User: Which surface of bacterial DnaG1 does this 91-residue minibinder cover?

Target: MPKKFSSQELFELRNFIPVEMLIREQLEMPSKISEGFFRFLCPICNEFQTAINPATNLARCFRCEKNFNTIDLVMTVQRIGFKESVLFLKRLMVKVPNQNKDARQGLQNFIGGIGQTMPGGLG

Starting binder: SLLEIYLDELEAITSYSQENEDAIYLLFRLMWNATEATPFNPELKKQLKTAIGELYEKMDGFFIFGDGDDAELRSIRSDFIAEMRRLLASQ

In silico complex, binder last:
């Protein structure tokens, strides 16, 4: 079956949209800062035993022992299929020009920041 | 080159444990970054990024959904590494 989305585009959607921002701002998932860590409520088991790995842009539930990329989160939280989830993320990036700027900044931070100390404040 | 170093590191991963899963995801992002940062001609850069994205999808399917078996994934990974090296040698 011919692919509807290029592999480059899917890579960008999984990696250019910071998963923490998606969780907090776009999907509005229950979340909190606990001991300096961003914790989200796992959409599968409803526990906060979770973390974000900025180096991989993956959200992890330690109870479920599963990683979620951006597409996985949309599919799970909105209970929609792969195609619809990709379209949701594409609309997010195109809907407002500033969101395209935010996605580009996320890519630039990814490229430049993997080997850098991140927090900037007292940790 | 940095991209060739990352290909060597990917080739050295012989199992798909949880620790190696994380390393593989990081290597994808590192290979993408190295491709973007290197002044390849635009068509070569597009070919490299396409190959990286295609392997990412296949490995992600395995890690999330259990698609395929270890022998199949080793073959797909080996084909990817060979293709990337061929493209790099063609510049």
């Amino acid at each position: 079956m011919p692919k509807k989305f290029s592999s480059q585009e899917l890579f960008e959607l999984r990696n250019f949209i910071p998963v923490e921002m998606l969780i907090r701002e776009q999907l509005e998932m229950p979340s909190k800062i606990s001991e300096g860590f961003f914790r989200f409520l796992c959409p599968i088991c409803n526990e906060f035993q979770t973390a974000i790995n900025p180096a991989t842009n993956l959200a992890r539930c330690f109870r479920c022992e599963k990683n979620f990329n951006t597409i996985d989160l949309v599919m799970t939280v909105q209970r929609i299929g792969f195609k619809e989830s990709v379209l949701f993320l594409k609309r997010l990036m195109v809907k407002v020009p500033n969101q395209n700027k935010d996605a580009r900044q996320g890519l630039q931070n990814f490229i430049g920041g993997i080997g850098q100390t991140m927090p900037g404040g007292l940790g | 080159s940095l991209l060739e170093i990352y290909l060597d590191e990917l080739e050295a991963i012989t199992s798909y444990s949880q620790e190696n899963e994380d390393a593989i995801y990081l290597l994808f992002r590192l290979m993408w970054n190295a491709t973007e940062a290197t002044p390849f001609n635009p068509e070569l850069k597009k070919q490299l990024k396409t190959a990286i994205g295609e392997l990412y999808e296949k490995m992600d399917g395995f890690f999330i959904f259990g698609d395929g078996d270890d022998a199949e994934l080793r073959s797909i990974r080996s084909d990817f590494i060979a293709e990337m090296r061929r493209l790099l040698a063609s510049q």

Model: Its second and third helices cover a helical patch around target S7, Q8, F11 and N15, plus the neighbouring loop at A55 and T56. All structures and outcomes here are computed, with none measured experimentally.

User: What does E54L do in binder helix 3?

Model: Predicted affinity is about unchanged. Glutamate grazes target S7 and leucine rests against it, but the closer contact brings no net benefit. The start remains the running best.

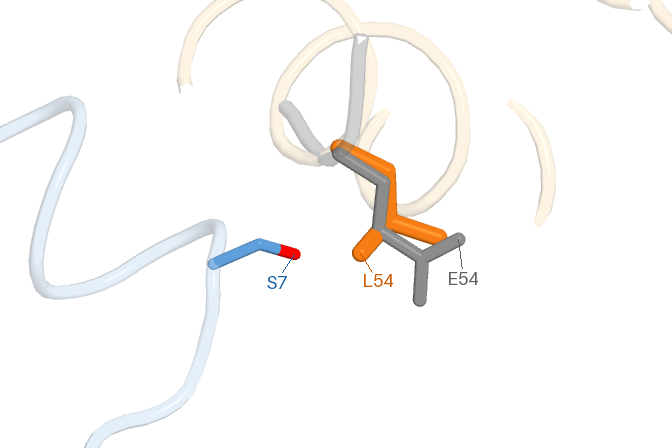
E54L beside target S7, with the old side chain gray, the new one orange and target residues blue. Each close-up shows one of several predicted models, with close polar atoms joined by dashes; the description keeps to bonds found in a majority of the models.

User: And W32H, in helix 2?

Model: Predicted affinity falls sharply. Tryptophan lies against target Q8, F11 and E12, whereas the variant cannot be placed reliably. The smaller, more polar histidine probably cannot cover that patch.

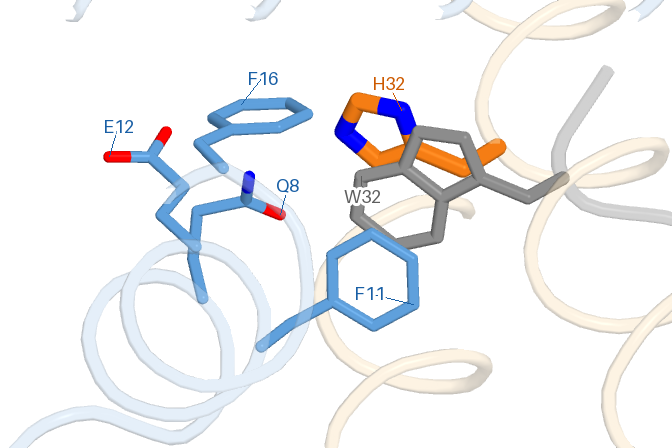
W32H with target Q8, F11, E12 and F16.

User: What about G53L in helix 3?

Model: It is predicted to be very damaging. Glycine sits just within reach of target S7 and F11, and leucine leaves the binding arrangement uncertain. There may be little room for a side chain.

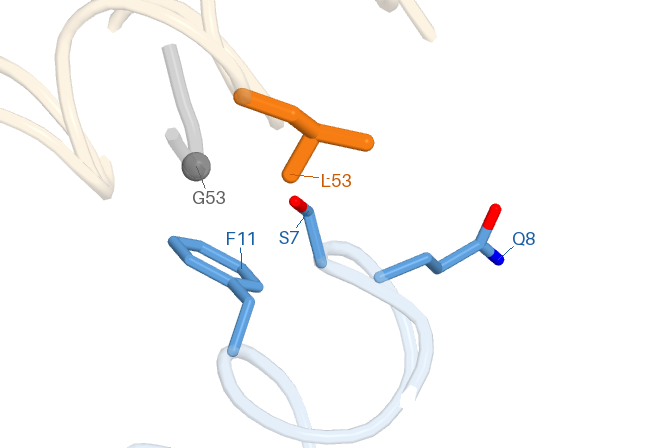
G53L with target S7, Q8 and F11.

User: How does R29N fare in helix 2?

Model: Predicted affinity decreases. Arginine hydrogen-bonds to target N15 and the A55 backbone, and also contacts T56 and F110. The shorter asparagine keeps only the N15 bond, and the binder shifts.

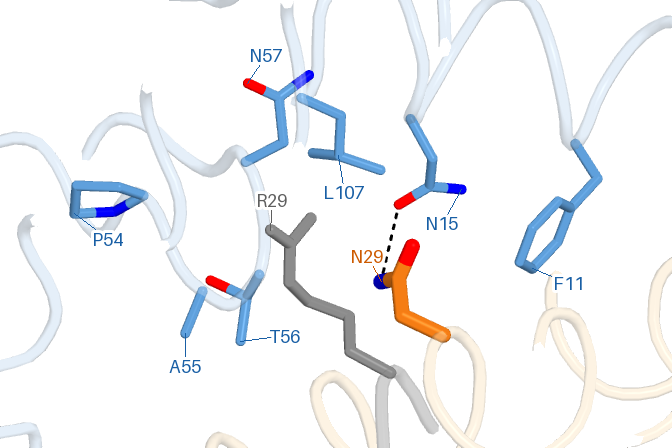
R29N with target N15, A55 and T56.

User: What happens with G53Q?

Model: A large decrease in predicted affinity follows, with no dependable placement. A polar side chain fares like leucine, which suggests that size is the difficulty beside target S7 and F11.

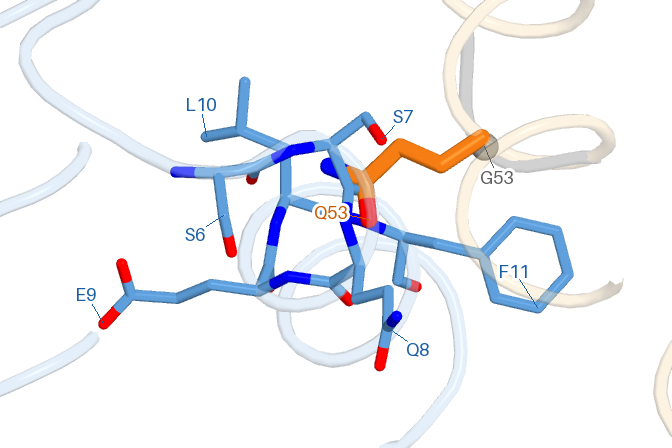
G53Q overlaid on the earlier pose, with target S7, Q8 and F11.

User: And R29I/I64K together?

Model: Predicted affinity falls steeply. The pair removes arginine's hydrogen-bonding group and adds a charge in helix 3, where isoleucine skims target K66, N67 and D72. The modelled complex is too uncertain to interpret, and neither edit can be blamed alone.

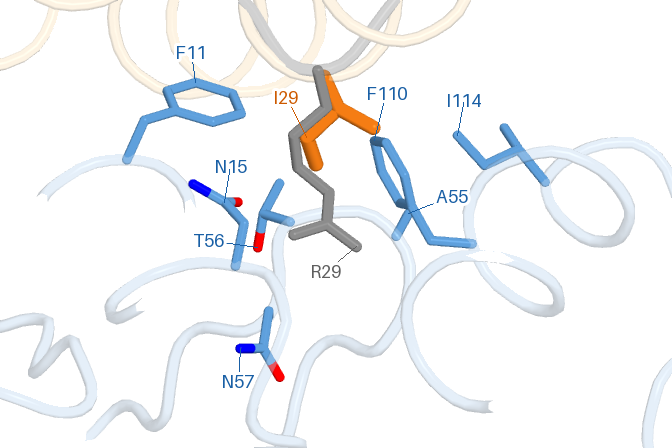
R29I overlaid on the earlier pose, with target N15, A55, T56 and F110.

User: What does N33I do in helix 2?

Model: Predicted affinity rises greatly. Asparagine has no consistent partner, while isoleucine meets target F16, L107, Q108 and I111, probably burying a largely hydrophobic patch. Hydrogen bonds also appear from binder Q18 to target R60 and binder E21 to target N67. This variant becomes the running best.

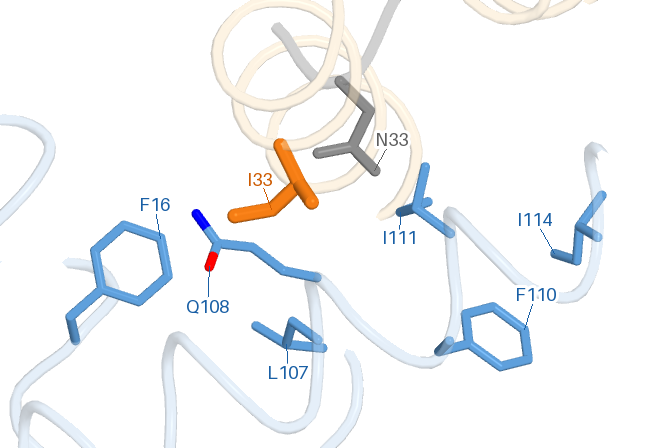
N33I with target F16, L107, Q108 and I111.

User: And F28M, on the same helix?

Model: Predicted affinity increases, so F28M joins N33I in the running best. Both the rigid ring and the flexible methionine only brush target F11 here, so the contacts do not explain the gain.

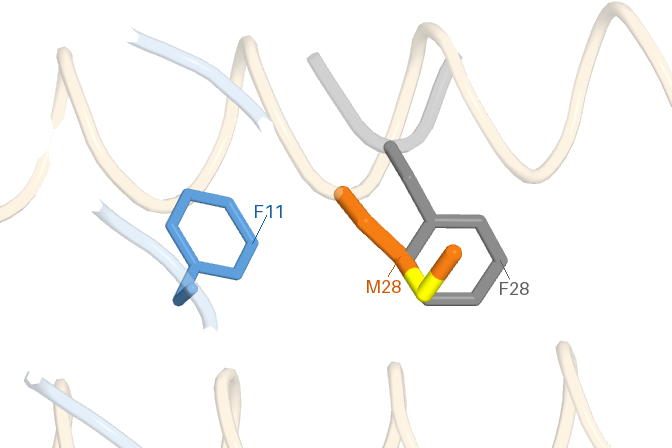
F28M beside target F11.

User: How about D22Y, earlier in helix 2?

Model: The edit is predicted to be strongly damaging. Aspartate lightly touches target T56 and N67, while tyrosine presses against N53 and T56. Binder Q18 loses its hydrogen bond to target R60, so accommodating the ring may disturb this edge of the interface.

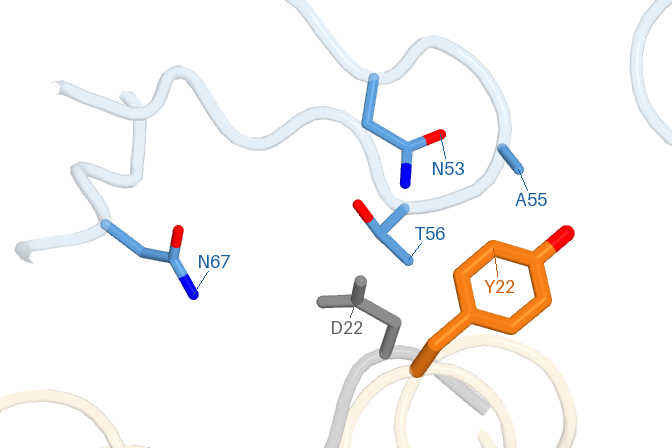
D22Y with target N53, A55, T56 and N67.

User: What comes of R29L?

Model: Predicted affinity decreases markedly. Arginine's hydrogen bonds to target N15 and A55 disappear, and leucine merely grazes I111. The binder moves, and its L26 leaves target A55, suggesting a lost hold on that loop.

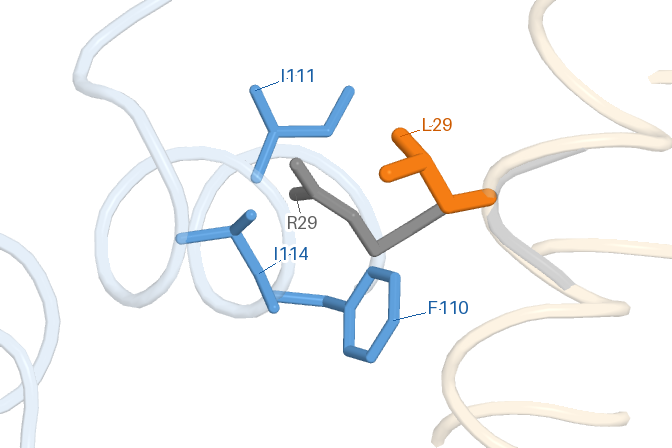
R29L with target F110, I111 and I114, the old binder overlaid on the new pose.

User: What does G53L do with N33I/F28M present?

Model: Predicted affinity again falls a long way. Leucine contacts target S7, Q8 and F11, but the binder is displaced. Despite new contacts elsewhere, binder L26 loses target A55 and binder R29 loses part of its grip on target N15. The added bulk seems to force a poorer fit.

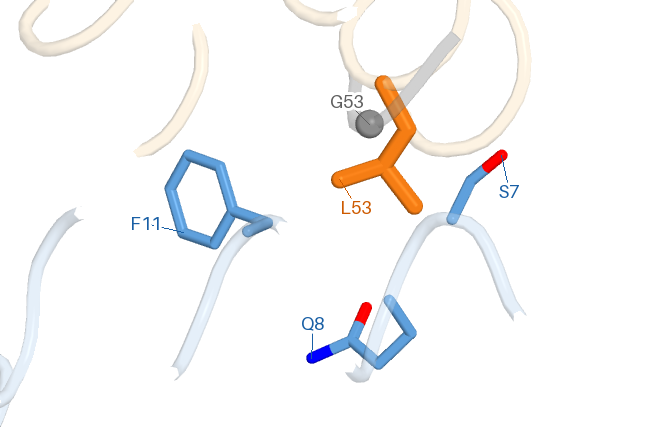
G53L beside target S7, Q8 and F11.

User: And D60T in helix 3?

Model: It is predicted to be tolerated, leaving the running best as it is. Threonine removes a negative charge near target D72 and just reaches N69. Any repulsion relieved appears minor or offset.

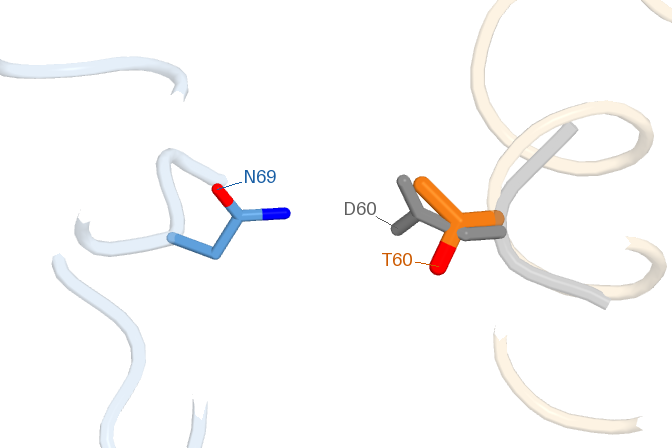
D60T beside target N69.

User: What about T50S, also in helix 3?

Model: Predicted affinity holds steady, and the edit is not kept. The backbone hydrogen bond to target S7 survives, while the bond to Q8 gives way to simple contact, so that second bond looks dispensable.

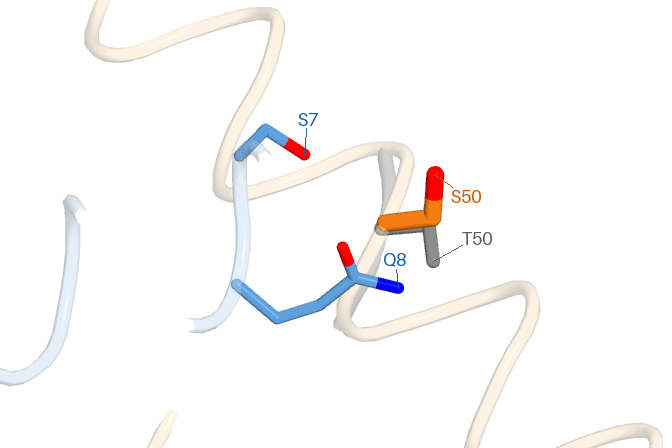
T50S with target S7 and Q8.

User: How does R29E/E36R fare in helix 2?

Model: The pair is predicted to be highly damaging. Arginine at binder position 36 could in principle relieve repulsion from target E12, but glutamate at 29 cannot donate the old hydrogen bonds to target N15 and A55. No reliable complex emerges, and the two effects cannot be separated.

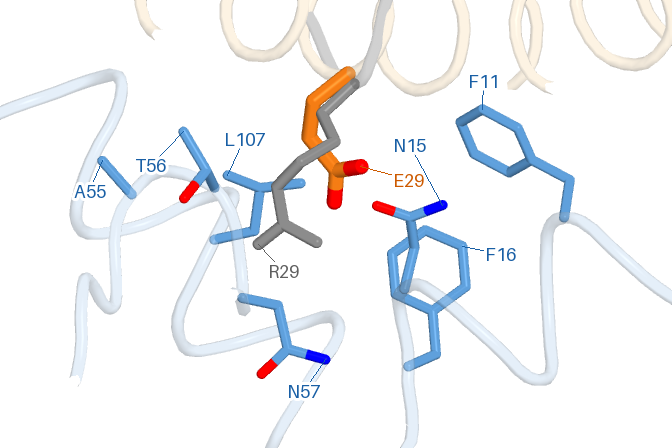
R29E overlaid on the earlier pose, with target N15, A55, T56 and L107.

User: And Y25R/I33K, on that same helix?

Model: Predicted affinity falls. Arginine retains tyrosine's contacts with target T56 and L58, while lysine trades isoleucine's L107 and I111 for F16, and the binder repositions. A charge may suit that hydrophobic patch poorly, though either edit could contribute.

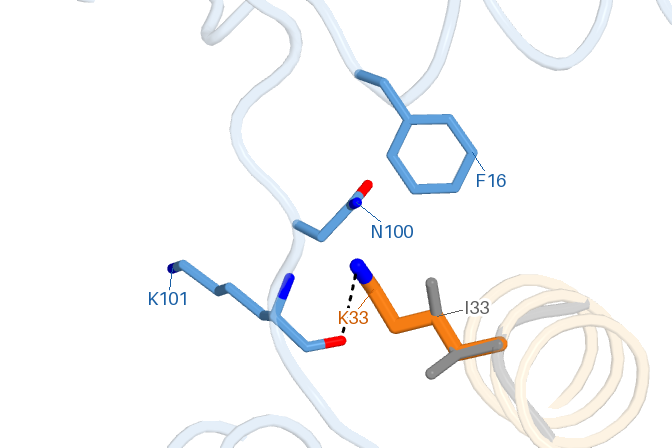
I33K with target F16, N100 and K101, the old binder overlaid on the new pose.

User: What does L26A/I64K do?

Model: Predicted affinity rises, and both edits enter the running best. In helix 2, alanine keeps leucine's contact with target A55. In helix 3, lysine forms a salt bridge with target D72, where isoleucine has no stable partner. That charge pairing is a plausible reason, but neither edit is tested alone.

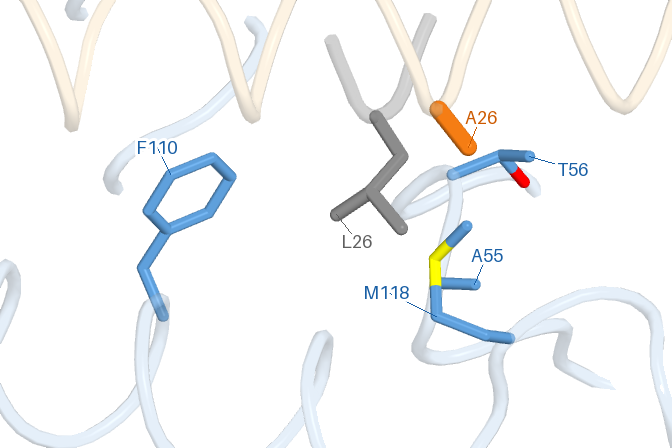
L26A with target A55, T56, F110 and M118.

User: How about E57A in helix 3?

Model: Predicted affinity stays about level, so the running best keeps glutamate. Alanine gives up a salt bridge with target R14 and makes no lasting contact. The bridge may be worth little, as is common for charges exposed to water.

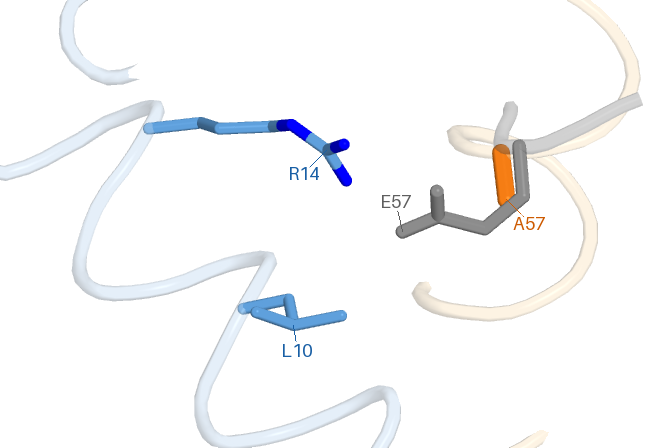
E57A with target L10 and R14.

User: And R29I by itself on the running best?

Model: It is predicted to be tolerated, with no gain, and is not carried forward. Arginine's hydrogen bonds to the target backbone at P54 and A55 vanish, but the binder shifts and isoleucine lies against N15 and T56. Packing can apparently suffice here. Since R29I/I64K is predicted to be very damaging on the starting design, the tolerance seems to depend on the other edits now present.

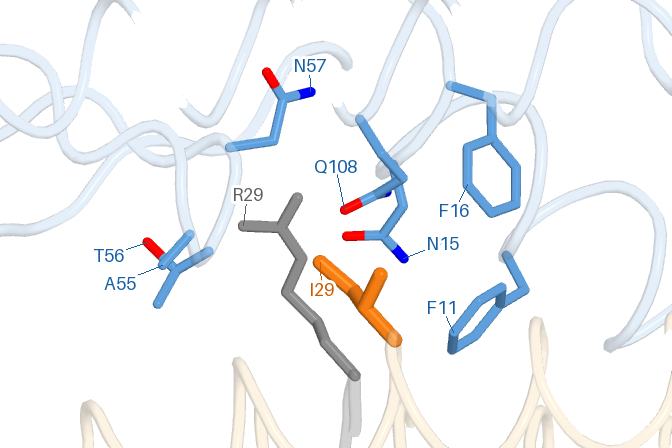
R29I with target N15, A55 and T56.

User: Which design is best overall, and what does this target want from a binder?

Model: The best carries L26A/F28M/N33I/I64K, with a confidently modelled interface and predicted affinity far above the start.

Its sequence: SLLEIYLDELEAITSYSQENEDAIYALMRLMWIATEATPFNPELKKQLKTAIGELYEKMDGFFKFGDGDDAELRSIRSDFIAEMRRLLASQ

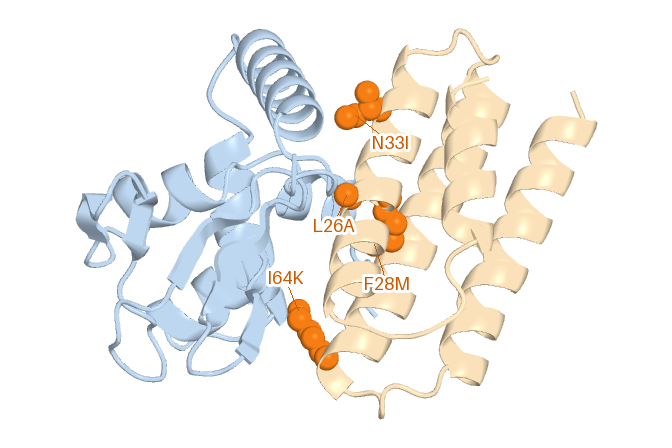
The final complex, with the target pale blue, the binder pale orange and side chains that differ from the start as orange spheres.

On binder helix 2, the predictions favor the large aromatic W32 over target Q8, F11, E12 and F16, methionine at 28 beside target F11, and hydrophobic I33, which ends up against target F110. Arginine is the safest choice at 29, reaching target N15 and the A55 loop, although isoleucine matches it in the final background.

On helix 3, they favor glycine at 53, along with lysine at 64 facing target D72 when paired with alanine at 26. Binder positions 50, 54, 57 and 60 each accept the one substitution tried.

They disfavor bulk at binder position 53, histidine at 32, tyrosine at 22, asparagine or leucine at 29, and the pairs R29E/E36R and Y25R/I33K.